Q: The target is a GDSL esterase/lipase 1-like protein from Anacardiaceae, possibly a single domain: MPDVRERTNEIEVDCVERFMRHATLHNSFLSTVLEQFAHKHPDFKYALFDYYNALRNRTLHPTEYGFKVGNVACCGTGALNGHGCSSTEEPFNLCDDRNEYVFFDGGHTSDRANFQLAELMWRGPKDVTGPHYNVEMLFNL

The starting minibinder has 66 residues: MSEEKLKYKEEILEELVEELEKLFKKMEELFGGDEEELFKVYFEVIDDRLYYIIFYNNFIFVAIIN

The two are predicted to dock like this:
Amino acid sequence: MPDVRERTNEIEVDCVERFMRHATLHNSFLSTVLEQFAHKHPDFKYALFDYYNALRNRTLHPTEYGFKVGNVACCGTGALNGHGCSSTEEPFNLCDDRNEYVFFDGGHTSDRANFQLAELMWRGPKDVTGPHYNVEMLFNL
Amino acid sequence: MSEEKLKYKEEILEELVEELEKLFKKMEELFGGDEEELFKVYFEVIDDRLYYIIFYNNFIFVAIIN
Repeated sequence: MPDVRERTNEIEVDCVERFMRHATLHNSFLSTVLEQFAHKHPDFKYALFDYYNALRNRTLHPTEYGFKVGNVACCGTGALNGHGCSSTEEPFNLCDDRNEYVFFDGGHTSDRANFQLAELMWRGPKDVTGPHYNVEMLFNL
Repeated sequence: MSEEKLKYKEEILEELVEELEKLFKKMEELFGGDEEELFKVYFEVIDDRLYYIIFYNNFIFVAIIN
């Protein structure tokens, strides 16, 4: 009989692969829908921004984007400091410099992360805001 | 912006929303999902141009009818 641990590991890998495949398929279908719509309506123009990928990159590689901390919130408690920021009933932690954090609290990106994400939407390259326009280009059409 | 142009642009947006809803439902049927995470659409008029800001799943996209 196969090791239960091996079957559990196969299931976990299969779930991760299915999740990544689902995200890739959803992205591809969305892109297809938007391109088909743009062909049907030639005056329809759009800029598509993959917020998840931009945030994920900063979470995983914070120093590449000017942060020191990618996956722990500046304000909160518990795991990853992700709960209870500004609680009136429980004490909470607050980091010394929120500008070094991708996340301000468990539910919100920091102001600095928000500015970077907004800059990507406005003038990002086409592999970030593709396929044809970023928001700056739309504004100037 | 004339009422005729605005109505045309609203009709195009409604058509887009219908296509996005179809896609969202299709993805739910294929892979499961939470219908509570519907997409959101916002309007903004800047310099007599109508911009649509659409939050769809993990994406944000901005659209115009030029």

Where do they meet?

A: The binder's third strand pairs with the target strand around K45 to F49, while its helix lies against the target helix carrying H26, L30 and F37. All structures and outcomes here are computed, not measured.

Q: Binder helix residue L16 rests against target F37 and F44. Should we expect L16Q to improve binding?

A: No, expect a steep decline. Glutamine keeps both neighbors and hydrogen-bonds to target D43, but binder Y8 and I12 lose contacts. A polar amide probably suits this aromatic patch poorly.

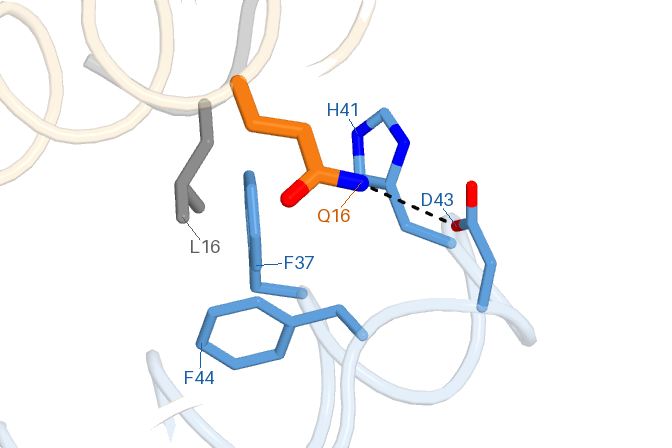
L16Q, old binder overlaid on the new pose, with the old side chain gray, the new orange, and target F37, H41, D43 and F44 blue. The close-ups each come from a single predicted structure, whose polar contacts are dashed; the text follows the consensus of the predictions, so the two can differ.

Q: Binder I12 touches target F37 and H41 from the same helix. Does binding drop with I12L?

A: Yes, it is predicted to drop. Leucine meets the same partners, so the contacts don't explain the loss.

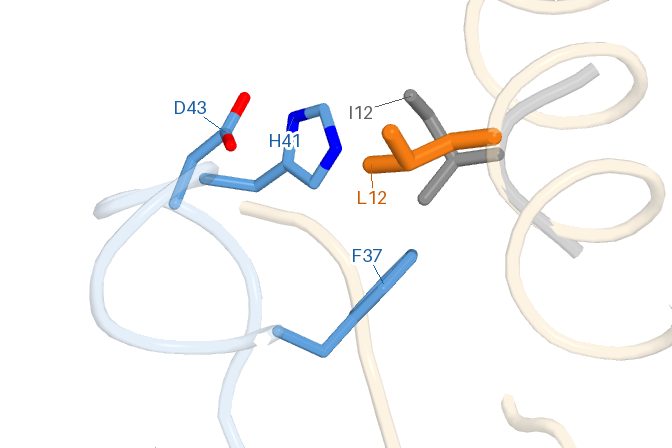
I12L beside target F37, H41 and D43.

Q: On the binder's third strand, F61 meets target L34 and L48. What affinity change is expected for F61I?

A: A predicted increase, making this design the parent sequence for further swaps. Isoleucine keeps both leucines and adds target L30. Its beta-branched shape, forking next to the backbone, may favor the strand.

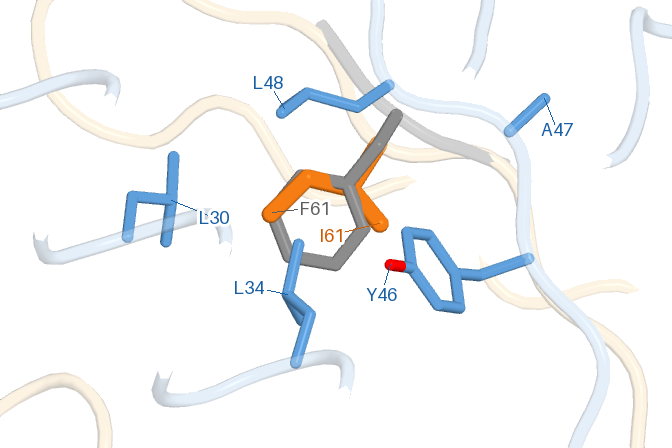
F61I among target L30, L34 and L48.

Q: Further along, binder A63 touches target F44 and Y46. Does A63V strengthen binding?

A: No, predicted binding stays about the same, and alanine remains. Valine keeps only target F44, which binder I65 loses, while binder I64 gains target L138. These changes may cancel.

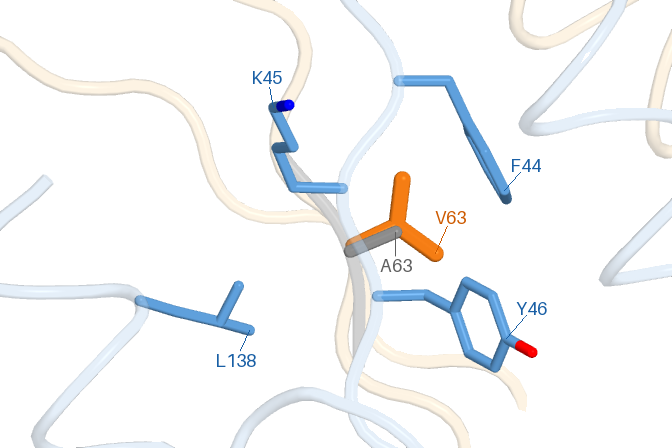
A63V near target F44, Y46 and L138.

Q: Second-strand binder R49 hydrogen-bonds to the target backbone at L138, F139 and L141. Does binding rise with R49K plus A63L?

A: No, it stays flat in the prediction, so neither is kept. Lysine bonds only to target L141, and leucine retains alanine's partners. Either both are tolerated or their effects offset.

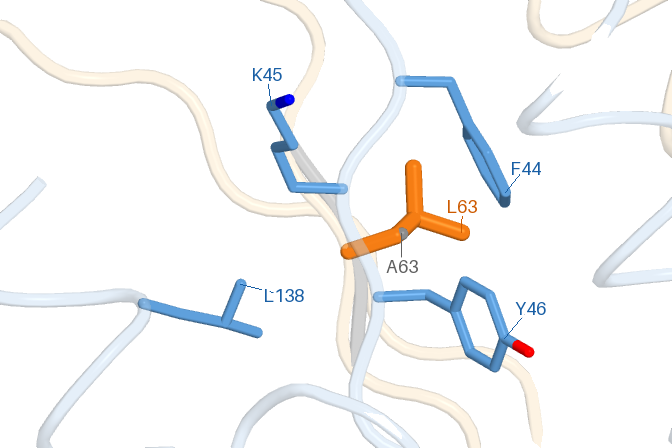
A63L near target F44, Y46 and L138.

Q: Binder L16 sits against target F37 and F44, and its helix neighbor E19 grazes target V33. Rate L16R with E19L: helps, hurts, or neutral?

A: It hurts predicted binding badly. The new leucine reaches target F37 and H41, but arginine finds no stable partner and binder I12 loses its contacts. Removing L16 is a plausible cause, though this design doesn't isolate it.

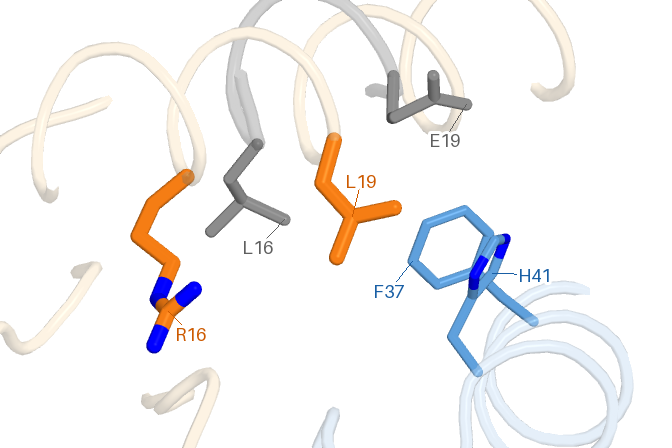
L16R and E19L with target F37 and H41, old binder overlaid on the new pose.

Q: Second-strand binder Y56 touches target H26 and L30, hydrogen-bonding to the histidine, while third-strand I60 contacts target F49 and M121. Should Y56Q with I60F improve things?

A: No, expect a decline. Phenylalanine keeps isoleucine's contacts and adds target Y51. Glutamine holds target H26 but loses L30, and binder L23 and N57 let go of that histidine. Thinner coverage of the target helix may matter, but either swap could be responsible.

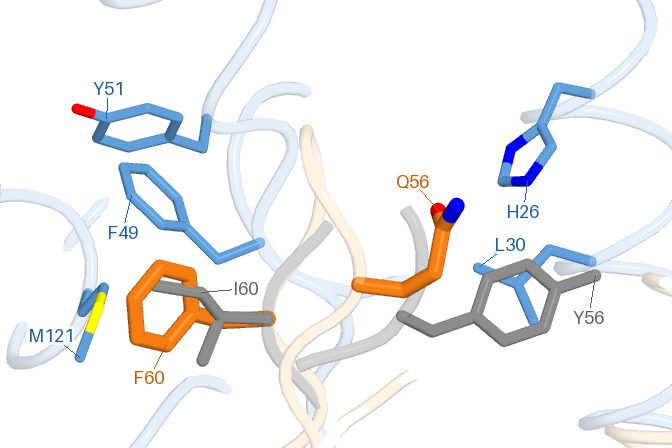
Y56Q and I60F with target H26, L30, F49, Y51 and M121.

Q: Binder helix residue L20 skims target L30 and V33, and binder A63 meets target F44 and Y46. Does binding drop with L20D plus A63R?

A: Yes, modelled binding drops sharply, and the pose shifts. Aspartate hydrogen-bonds to target H26, and arginine to the target backbone at L138, F139 and L141. Those bonds probably cannot repay placing charges in nonpolar surroundings.

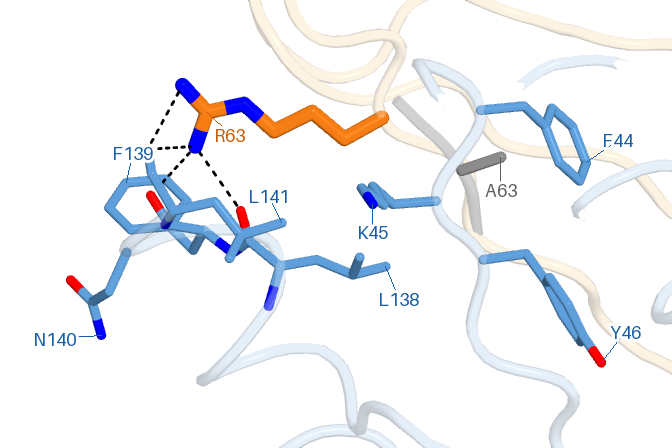
A63R with target F44, K45, L138, F139 and L141.

Q: Binder loop residue N58 makes backbone hydrogen bonds with target Y51 and Y52 and leans on the latter. What change is expected from N58D?

A: An increase in predicted affinity, so the swap joins the parent sequence. Local contacts are unchanged and don't explain it, although binder L13 gains target F44 amid other shifts. Aspartate may suit the loop's turn.

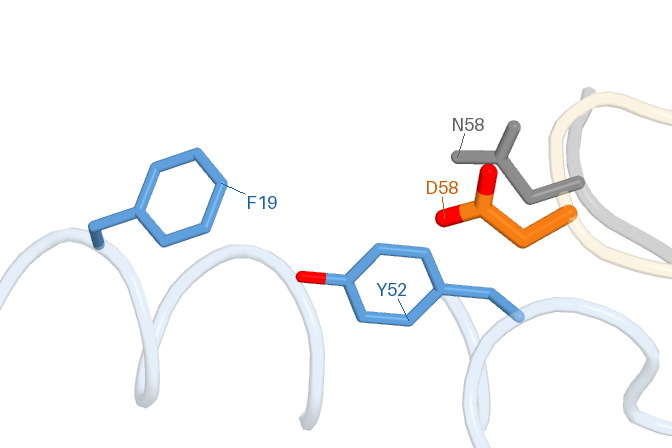
N58D beside target F19 and Y52.

Q: Does Y56M, replacing the binder tyrosine against target H26 and L30, strengthen binding?

A: No, computed binding gets weaker. Methionine only brushes target L30, suggesting that the ring's packing and the hydrogen bond are useful.

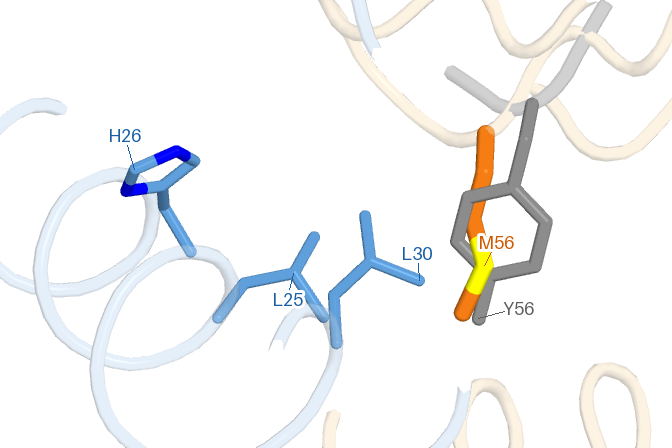
Y56M near target L25, H26 and L30.

Q: Binder L20 makes only glancing contact with target L30 and V33. Does binding rise after L20R?

A: No, it is predicted to fall steeply. Arginine makes no lasting target contact. Since aspartate also appeared in a much poorer design, leucine may provide nonpolar packing that positions the binder helix.

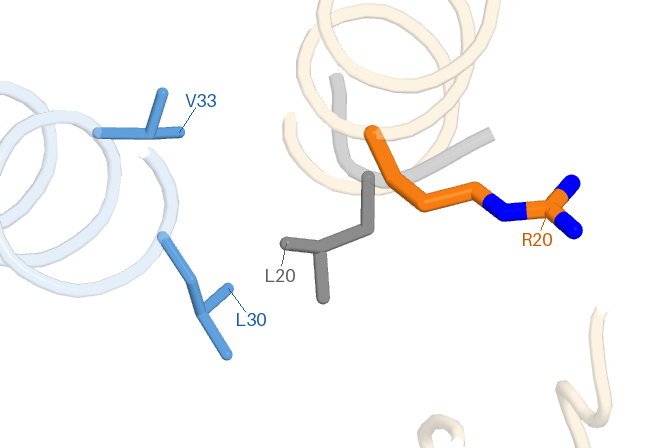
L20R near target L30 and V33.

Q: On the binder's first strand, I46 just reaches target F139. How does I46M rate?

A: It hurts predicted binding. Methionine has no steady partner on the target, and binder L13 loses target F44. The more flexible chain may support the sheet less well.

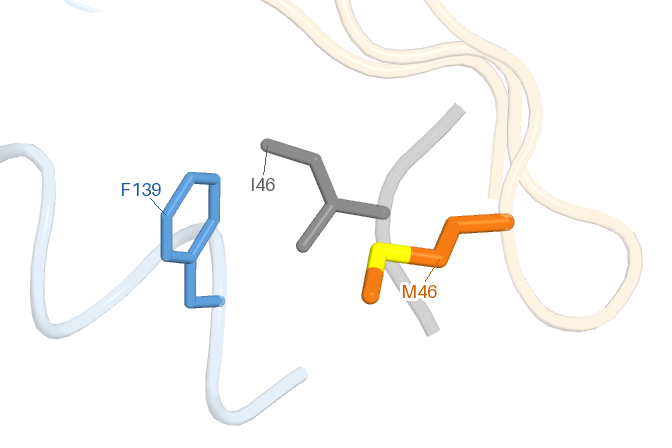
I46M with target F139.

Q: Binder R49 now bonds to the backbone of target L138 and L141, while binder Y56 covers target H26 and L30. Should we expect improvement from R49I with Y56K?

A: No, expect a large decline. Neither replacement holds on to the target. Losing two separate anchors is the likely reason, with each one's share unknown.

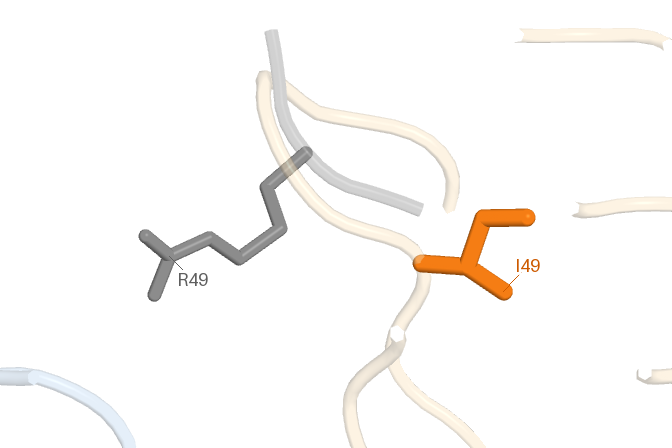
R49I, old binder overlaid on the new pose, with no target residue close enough to draw.

Q: Binder helix residue E15 touches target F37, with a salt bridge to target K40 and a hydrogen bond to target H41. Binder D58 leans on target Y52. Does binding drop with E15I plus D58G?

A: No, it climbs in the prediction, and both enter the parent sequence. Isoleucine keeps only target F37, glycine keeps only the backbone bonds to target Y51 and Y52, and binder N57 regains target H26. A greasier helix face or an easier turn could explain it, but neither is isolated.

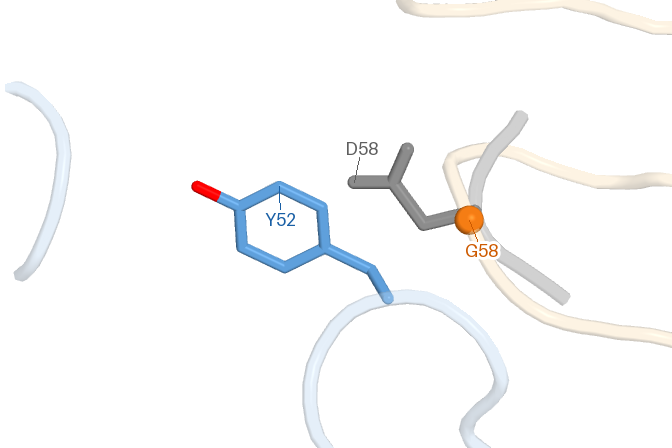
D58G beside target Y52.

Q: Binder I61 lies against target L34 and L48. What change is expected from reverting it with I61F?

A: A decrease in predicted affinity. Phenylalanine touches both leucines, but binder N57 loses target H26 and binder I46 loses target F139. Isoleucine is preferred here without touching target L30, which points toward shape or strand preference.

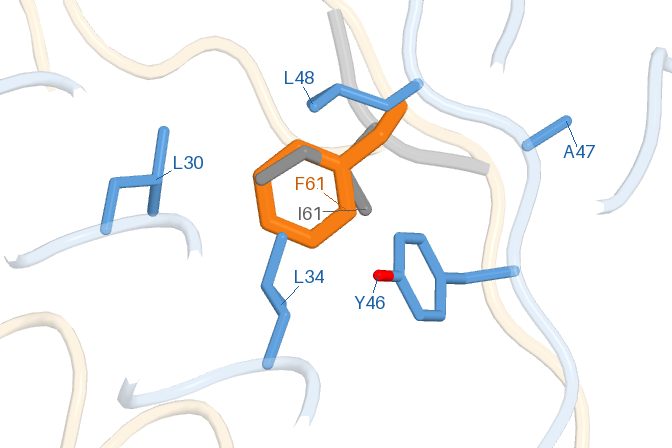
I61F among target L30, L34 and L48.

Q: Binder I60 pairs with the backbone of target F49 and touches target Y51 and M121. Does I60Y strengthen binding?

A: No, modelled binding stays about the same, and isoleucine remains. Tyrosine keeps those contacts and also rests against target F49. There seems to be room for a ring, but little reward.

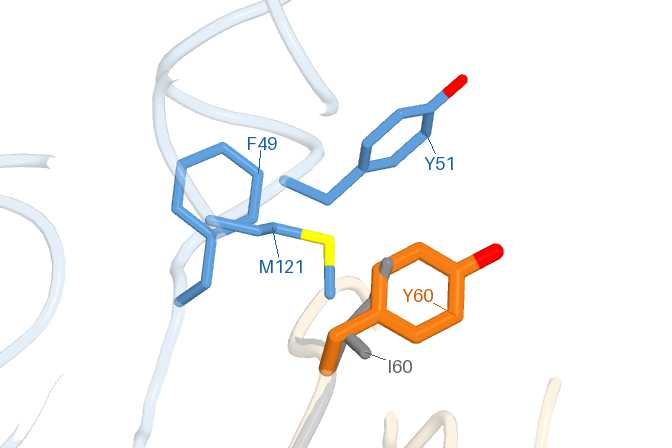
I60Y with target F49, Y51 and M121.

Q: Binder G58 holds target Y51 and Y52 through its backbone alone. Does binding rise after G58I?

A: No, it is expected to fall, although isoleucine keeps those bonds and adds contact with target Y52. Glycine, aspartate and asparagine readily adopt turn conformations that isoleucine resists, so backbone geometry probably matters more here.

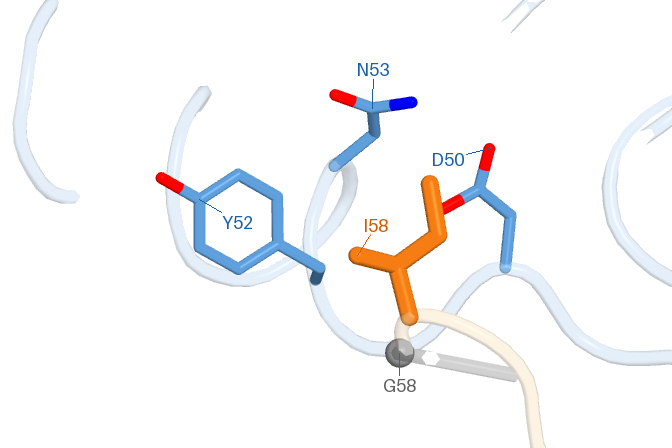
G58I near target D50, Y52 and N53.

Q: Third-strand binder I65 lies against target D43 and F44. Does I65W help, hurt, or do neither?

A: It hurts predicted binding greatly. Tryptophan keeps both and reaches target F37, while binder L13 loses target F44. The bulky ring may crowd the binder helix.

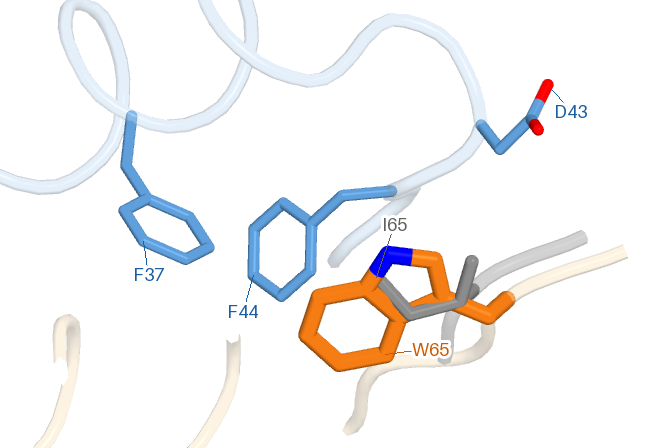
I65W beside target F37, D43 and F44.

Q: Which design comes out best overall?

A: The one carrying E15I, N58G and F61I, predicted to bind far better than the start, with a confidently modelled interface: MSEEKLKYKEEILEILVEELEKLFKKMEELFGGDEEELFKVYFEVIDDRLYYIIFYNGFIIVAIIN

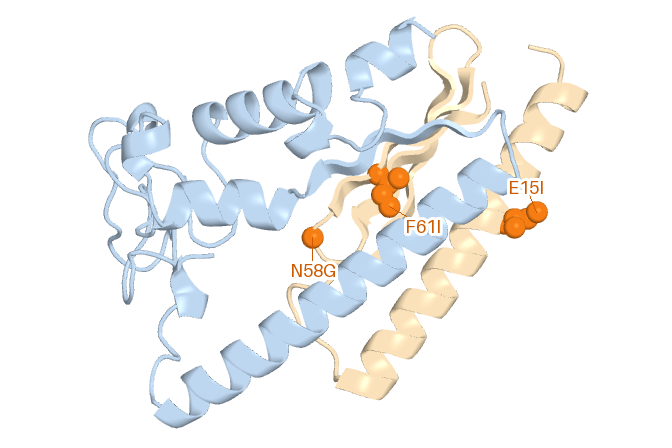
The final complex, target pale blue and binder pale orange, with side chains that differ from the start as orange spheres.

Q: What does this target want from a binder?

A: The predictions favor backbone pairing along binder positions 58 to 66, beside a nonpolar helix face. On that helix, they favor I12 and L16 against the patch around target F37, with leucine at 20. On the strand, they prefer isoleucine to phenylalanine at 61, and tolerate tyrosine at 60 and modest nonpolar residues at 63.

They also favor a turn-friendly residue at binder 58, with glycine best when accompanied by I15, and binder Y56 against target H26 and L30. A hydrogen-bond donor at binder 49 may help hold the target's C-terminal backbone.

They disfavor polar or charged swaps at binder 16, charge at 20, methionine at 46 or 56, isoleucine at 58 and tryptophan at 65, even where a swap adds contacts.